# Mutations in a minibinder against sarcosine oxidase subunit gamma

Our target was sarcosine oxidase subunit gamma from an unclassified Jannaschia.

Target sequence: MRDLTPLCALGTTAPRIDTIRSLTLTERLDLALASVTARRGRVSDTRAAITALIETDAPAPGRIAGGPLRAIWTGPDQWLIEAPFATHENIEPILRVAVADAATIVEQTDAWVRFDLAGDDVVPVLERLSNLDHGRMTVGSATFTTIHHLRCLLLRDKGRVVLYGPRASAQSLHHAVLTAMGAV

Starting minibinder: MDIEKMSNFELLVYISEVYKEAIKQGKKKEADKEIDEFLEKMKGSFPGKENLPELIRKLLEVLNQ

In silico complex, binder last:
Amino acid sequence: MRDLTPLCALGTTAPRIDTIRSLTLTERLDLALASVTARRGRVSDTRAAITALIETDAPAPGRIAGGPLRAIWTGPDQWLIEAPFATHENIEPILRVAVADAATIVEQTDAWVRFDLAGDDVVPVLERLSNLDHGRMTVGSATFTTIHHLRCLLLRDKGRVVLYGPRASAQSLHHAVLTAMGAV
Amino acid sequence: MDIEKMSNFELLVYISEVYKEAIKQGKKKEADKEIDEFLEKMKGSFPGKENLPELIRKLLEVLNQ
Repeated sequence: MRDLTPLCALGTTAPRIDTIRSLTLTERLDLALASVTARRGRVSDTRAAITALIETDAPAPGRIAGGPLRAIWTGPDQWLIEAPFATHENIEPILRVAVADAATIVEQTDAWVRFDLAGDDVVPVLERLSNLDHGRMTVGSATFTTIHHLRCLLLRDKGRVVLYGPRASAQSLHHAVLTAMGAV
Repeated sequence: MDIEKMSNFELLVYISEVYKEAIKQGKKKEADKEIDEFLEKMKGSFPGKENLPELIRKLLEVLNQ
């Protein structure tokens, strides 16, 4: 028997960790993802279902809410739900039960790559990558931005910046961020 | 795991895994009975879990198709 370990988004057998001076860029593989898109006229029902599941109010625009299961606002009728990867077989069925016919659920774990950027100089790095005012983002912010023509979701967590991008473009995104880390 | 310390999501995951395994082993009726007894015990016993019995019943319905 051979132990088949799935490749990381970057084509390695272990998640990448890159350090340049005080900055660290870490590939994350430990998350499961699903999108929730409210059907026409059902945004309030969908928010209520998300609130019940995460046990706190569903996020306001541009915000994140919840703990180990968290909801990320991605549009007026749309959220990305993030949970530990160990739950990946259950995230979609549980969400479907919670939202019932109010929303469409799509499993998204393999659609995204996640990198975490941490260190003393993260704002200058992000300013080289996108046009957002990164110095004014507060913990709990979530927003889309474009990095080298890639639509990326940028989250501000305590002590780090989380970058979600298209999994198929993981190497290009990783290279862009590393290049920016080296230039600051 | 202490049920009182588990989030609603964690409980739903736990129940989903246990129930799926019971179905695979041909023990659905025993699992249904145990879950019904659990849900009866939950009545008023777990603050902050008032919506959980409905979610559990719906989840079991989905897992039984």

Every structure and binding outcome here came from computation, and none was measured.

## L12→I

We began with L12→I, and the variant was predicted to bind far more loosely than its parent, the best design so far. Binder L12, in helix 1, had packed against target I94. With isoleucine, no reliable placement on the target emerged. Isoleucine is just as hydrophobic but branches closer to the backbone, so shape probably mattered here. We kept leucine.

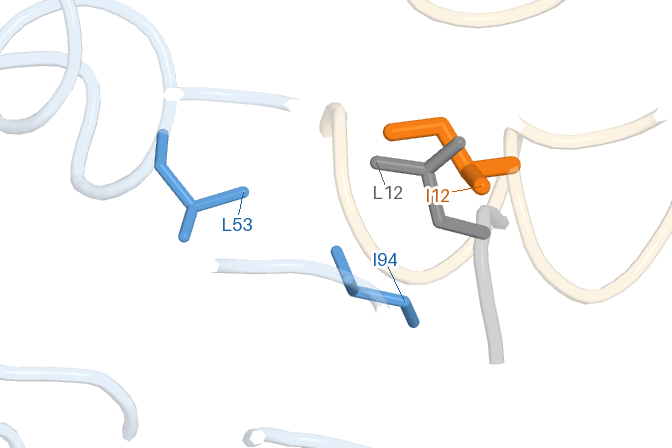
Binder L12→I beside target L53 and I94, with the old side chain in gray, the new one in orange and target residues in blue. Here and below, any dashes link polar atoms that lie close in one sampled model; the discussion ignores those that don't recur across predictions.

## F9→L

For F9→L, predicted affinity fell sharply. Binder F9, also in helix 1, had rested against target L69, A83, T87 and I94, a largely nonpolar patch. The leucine variant gave no trustworthy complex. A smaller side chain may have been unable to span what the flat ring covered, and F9 stayed.

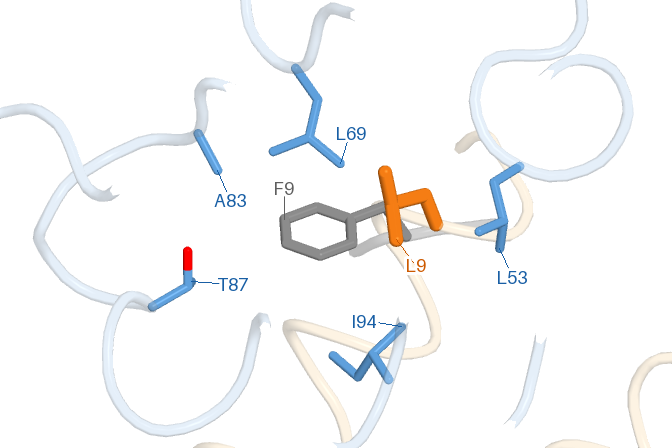
Binder F9→L among target L53, L69, A83, T87 and I94.

## K49→F and L55→Y

Next came K49→F with L55→Y, and modelled binding worsened greatly. In the parent, binder K49 reached from a loop to form a salt bridge with target E55, while binder L55, in helix 3, lay against target V97 and A98. The variant's position on the target was uncertain. Phenylalanine cannot form a salt bridge, and tyrosine is bulkier than leucine, so either could have been responsible. Both were dropped.

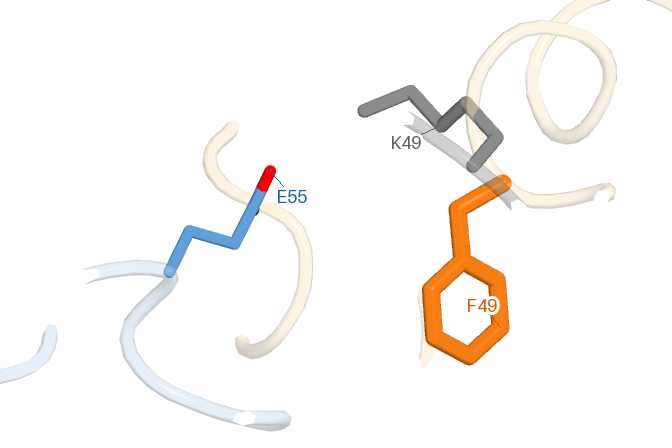
Binder K49→F near target E55, with the variant overlaid on the parent's pose.

## V13→A

The mutation V13→A greatly weakened predicted affinity. From helix 1, binder V13 had touched target T87, N90 and I94, and with alanine the model found no convincing arrangement. A lone methyl group perhaps gave up packing while offering nothing in exchange. The parent stood.

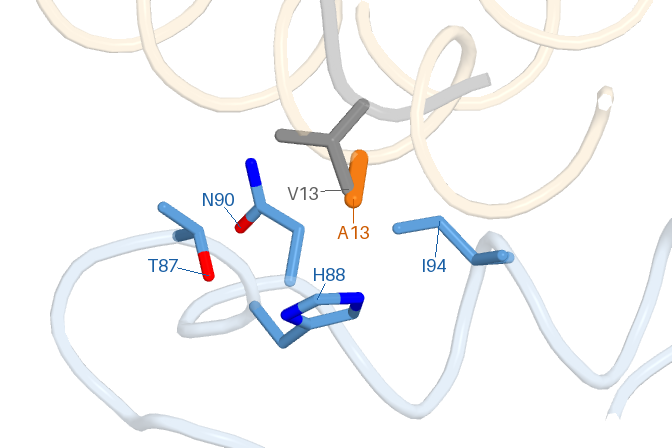
Binder V13→A beside target T87, H88, N90 and I94.

## N8→I

In the N8→I variant, recognition of the target was predicted to be better. Binder N8, in helix 1, had packed against target E55 and made a backbone hydrogen bond to it, and isoleucine did the same. The contacts therefore did not explain the gain, though they suggested that the asparagine amide was dispensable. This variant became the parent.

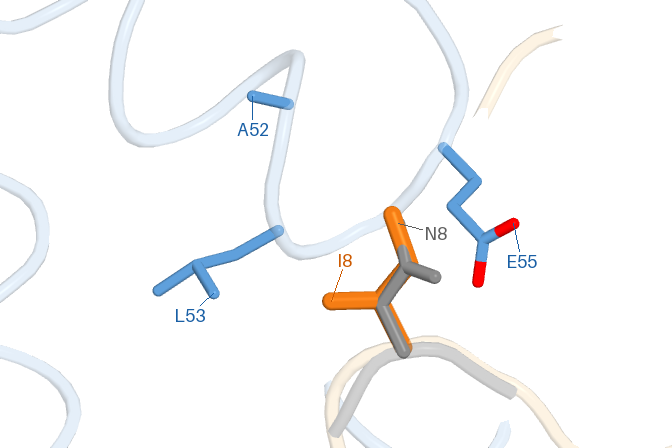
Binder N8→I beside target A52, L53 and E55.

## V13→D

The sequence containing V13→D was expected to bind much more loosely. Aspartate put a negative charge where the binder's valine had met target T87, N90 and I94, and no dependable complex resulted. In this parent, the charge may have been poorly accommodated by its surroundings. We stayed with the design carrying only N8→I.

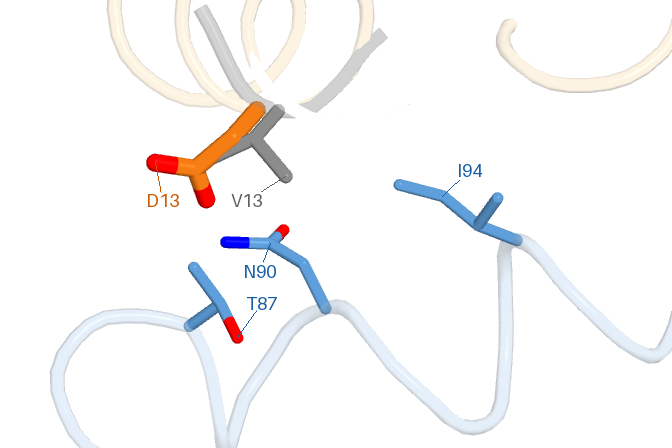
Binder V13→D near target T87, N90 and I94, with the variant superimposed on the parent's pose.

## L12→Y

With L12→Y, computed affinity was badly compromised. The binder's leucine had leaned on target I94, whereas the tyrosine variant could not be placed with confidence. Taken with the isoleucine result, this suggested a site that tolerated neither different branching nor a large ring. L12 remained.

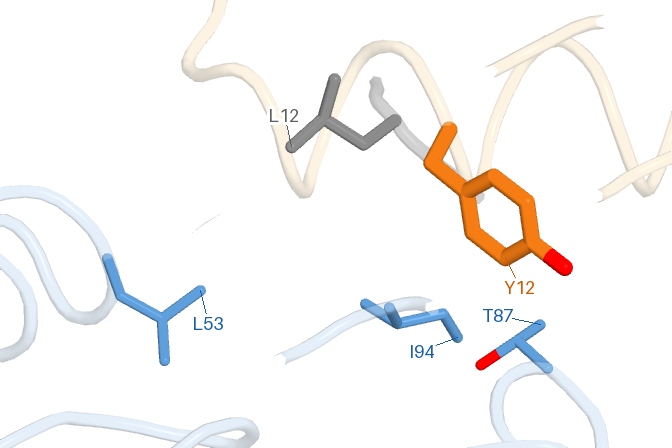
Binder L12→Y beside target L53, T87 and I94.

## L59→F

We then came to L59→F, where predicted binding became far worse. Binder L59, in helix 3, had packed against target I94 in this parent. Phenylalanine kept that contact and also reached target P93 and V97, so lost contacts could not account for the result. The ring may have fitted awkwardly despite touching more of the target, and we kept leucine.

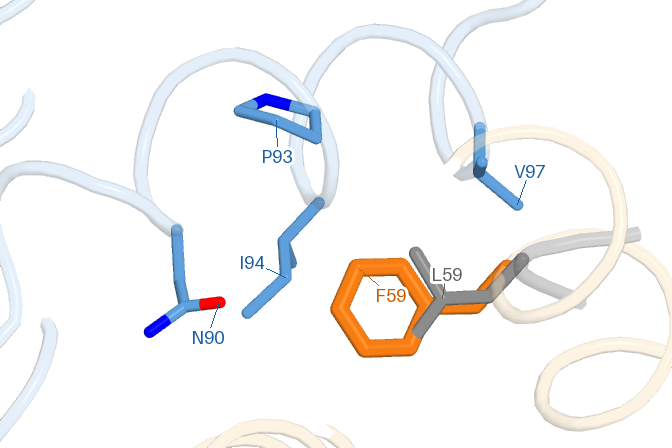
Binder L59→F beside target N90, P93, I94 and V97.

## F9→Y and L55→A

Together, F9→Y and L55→A severely weakened modelled affinity. Binder F9 had occupied the patch formed by target L69, A83, T87 and I94, and binder L55 had touched target A98. The variant had no well-defined binding position. Tyrosine's hydroxyl could be costly to bury, and alanine could be too short to reach the target, but the pair did not separate these possibilities. Neither was retained.

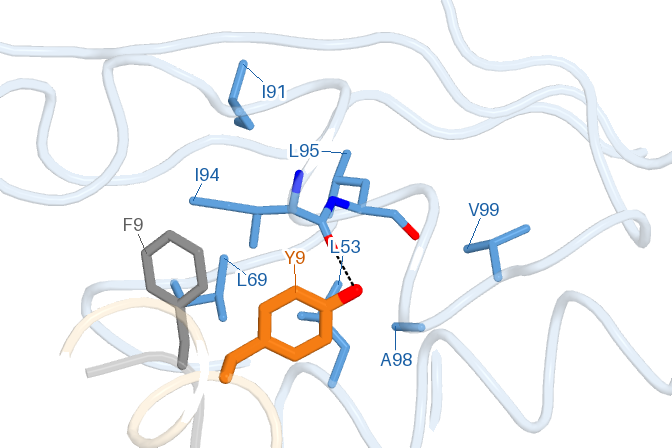
Binder F9→Y among target L53, L69, I91, I94, L95, A98 and V99.

## K49→H and K58→V

In the variant with K49→H and K58→V, predicted recognition was far poorer. Binder K49 had paired with target E55, and binder K58, in helix 3, had packed against target V97. No credible complex formed in the model. Histidine is shorter than lysine and mostly neutral, while valine lacks the long carbon chain that lets lysine reach a hydrophobic neighbor. Either loss might have mattered, and both lysines stayed.

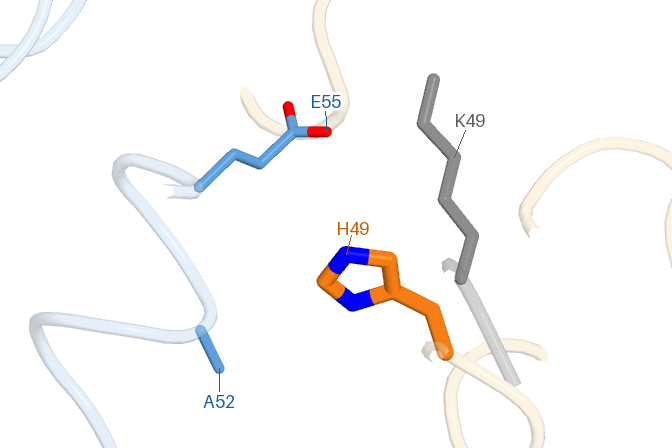
Binder K49→H near target A52 and E55, with the variant overlaid on the parent's pose.

## N64→S

The sequence containing N64→S was predicted to bind more tightly. This position lay at the end of the binder's helix 3, and neither residue made lasting contact with the target. Elsewhere, binder L55 gained packing against target V97, while binder S16 lost its hydrogen bond to target N90. The effect was presumably indirect, perhaps a small shift in how the helices sat. We carried S64 forward alongside I8.

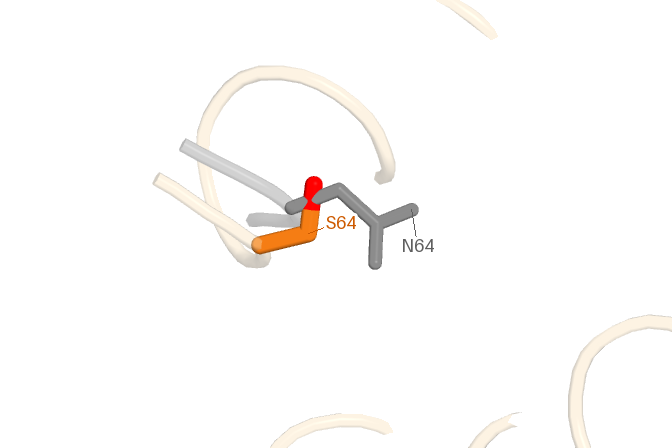
Binder N64→S, with no target residue close enough to be drawn.

## I8→Y

For I8→Y, predicted affinity declined. Like isoleucine, the binder's tyrosine packed against target E55 and kept the backbone hydrogen bond, and it also touched target L53. The contacts offered no clear reason for the decline, but once again a ring that reached further had brought no benefit. I8 stayed.

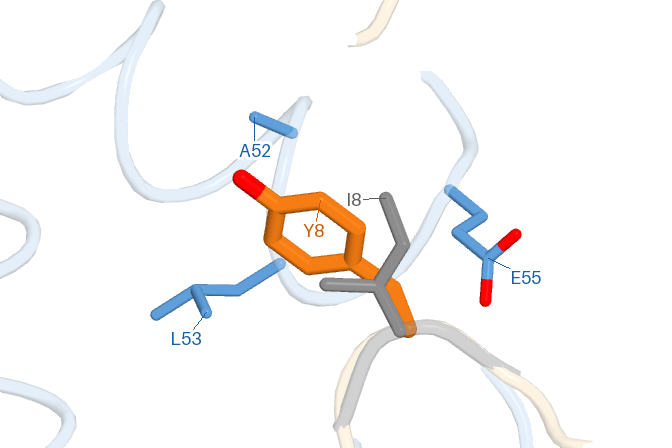
Binder I8→Y beside target A52, L53 and E55.

## L55→F and L59→V

Next were L55→F and L59→V, and computed binding deteriorated sharply. At binder position 55, phenylalanine kept the contacts with target V97 and A98 and added target L53. At position 59, valine still met target I94 and V97 but no longer reached P93. Binder V13 also lost its packing against target N90.

Enlarging one side chain while shrinking its neighbor may have changed how helix 3 sat, though we could not blame either mutation alone. Both leucines remained.

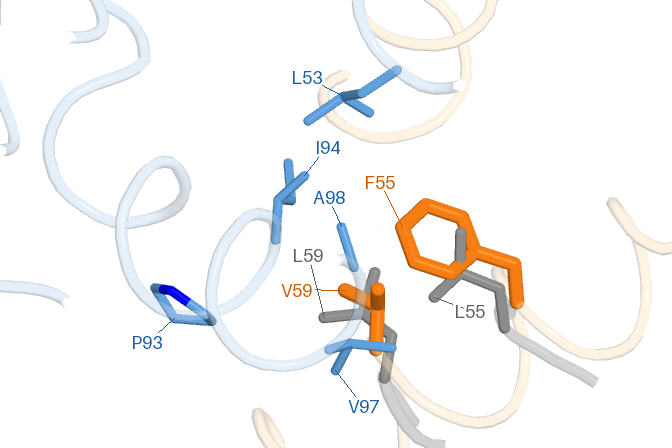
Binder L55→F and L59→V beside target L53, P93, I94, V97 and A98.

## V13→D and E17→S

The combination of V13→D and E17→S improved predicted affinity. Binder V13 had packed against target T87 and N90. Aspartate kept the T87 contact and hydrogen-bonded to N90, including through a backbone bond. One turn along helix 1, binder E17 had hydrogen-bonded to target N90 but sat close to the like charge of target E89. Serine kept the bond without that charge.

The neighbors responded too. Binder F9 gained contact with target I91, binder S16 packed against target N90, and binder K20 formed a hydrogen bond to the backbone of target E89.

Why had aspartate fared so badly before? Then, binder E17 was still present, and D13 may have crowded too much negative charge near it and target E89. That remained an inference, because E17→S was never tried alone and this parent also carried S64. Both mutations went forward.

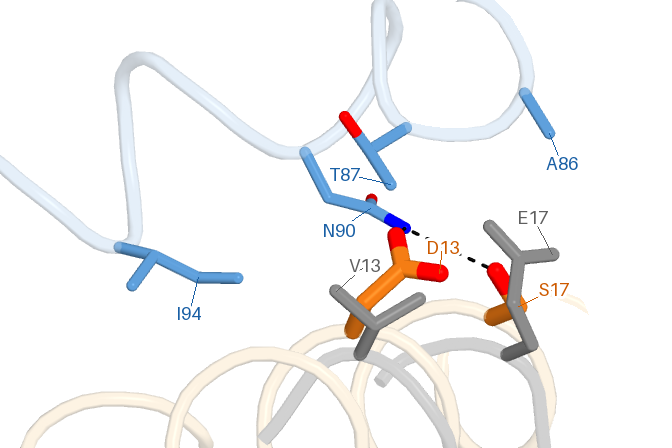
Binder V13→D and E17→S beside target A86, T87, N90 and I94.

## L12→Y and L59→Y

In the variant with L12→Y and L59→Y, recognition was expected to be much poorer. Binder L12 had packed against target I94, and binder L59 against target P93, I94 and V97. With both tyrosines, the model could not settle on a complex. Aromatic rings had already fared poorly at each position separately, so crowding around I94 was a plausible cause. The parent was unchanged.

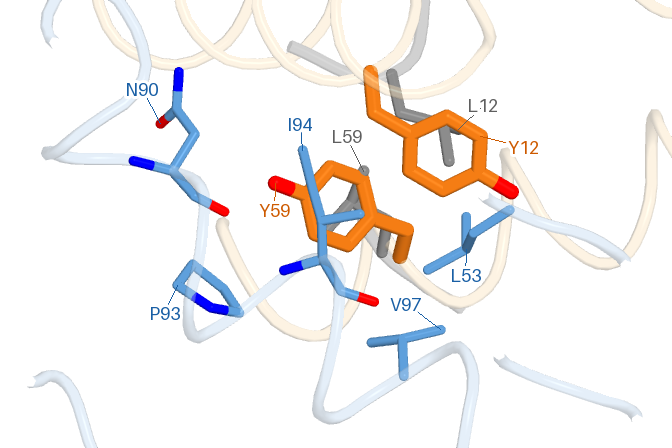
Binder L12→Y and L59→Y near target L53, N90, P93, I94 and V97, with the variant superimposed on the parent's pose.

## F9→Y and K58→E

The sequence containing F9→Y and K58→E was predicted to bind far more loosely. Binder F9 had nestled among target L69, A83, T87, I91 and I94, while binder K58 lay against target V97. The variant's placement was unreliable. A hydroxyl in that patch or the reversed charge at position 58 could have been the cause. Since F9→Y was never tried alone, its share stayed uncertain, and we kept neither mutation.

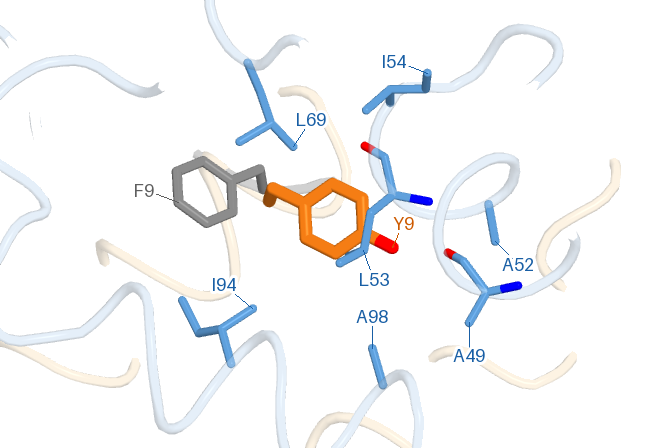
Binder F9→Y near target A49, A52, L53, I54, L69, I94 and A98, with the variant overlaid on the parent's pose.

## What the predictions favored

The best design carried N8→I, V13→D, E17→S and N64→S. It was predicted to bind far better than the starting design, with a confidently modelled interface.

Final minibinder: MDIEKMSIFELLDYISSVYKEAIKQGKKKEADKEIDEFLEKMKGSFPGKENLPELIRKLLEVLSQ

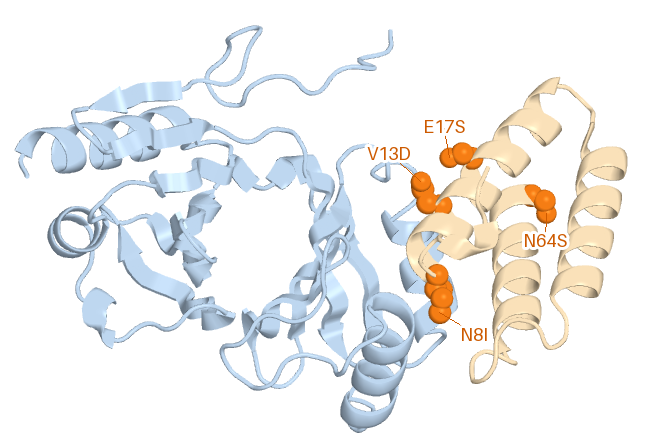
The whole final complex, with the target in pale blue, the binder in pale orange and side chains that differ from the start as orange spheres.

The predictions favored a closely fitted hydrophobic center. That meant phenylalanine at binder position 9, against target L69, A83, T87, I91 and I94, and leucines at 12 and 59, both against target I94. Binder L55, K58 and V62 covered target V97, and binder L63 met target P93, although 55 and 58 were only changed in pairs and 62 and 63 were never varied.

At the polar edges, the predictions favored hydrogen-bonding side chains around target N90: binder D13 together with S17, supported by K20. Near target E55, they preferred isoleucine at binder position 8 and were consistent with keeping lysine at 49 for the salt bridge. Away from the contact surface, they preferred serine at 64.

They argued against shrinking binder F9, reshaping L12, placing aromatic rings at 8, 12 or 59, and putting alanine at 13. They also disfavored aspartate at binder position 13 in a design that still had glutamate at 17, close to the target's own E89.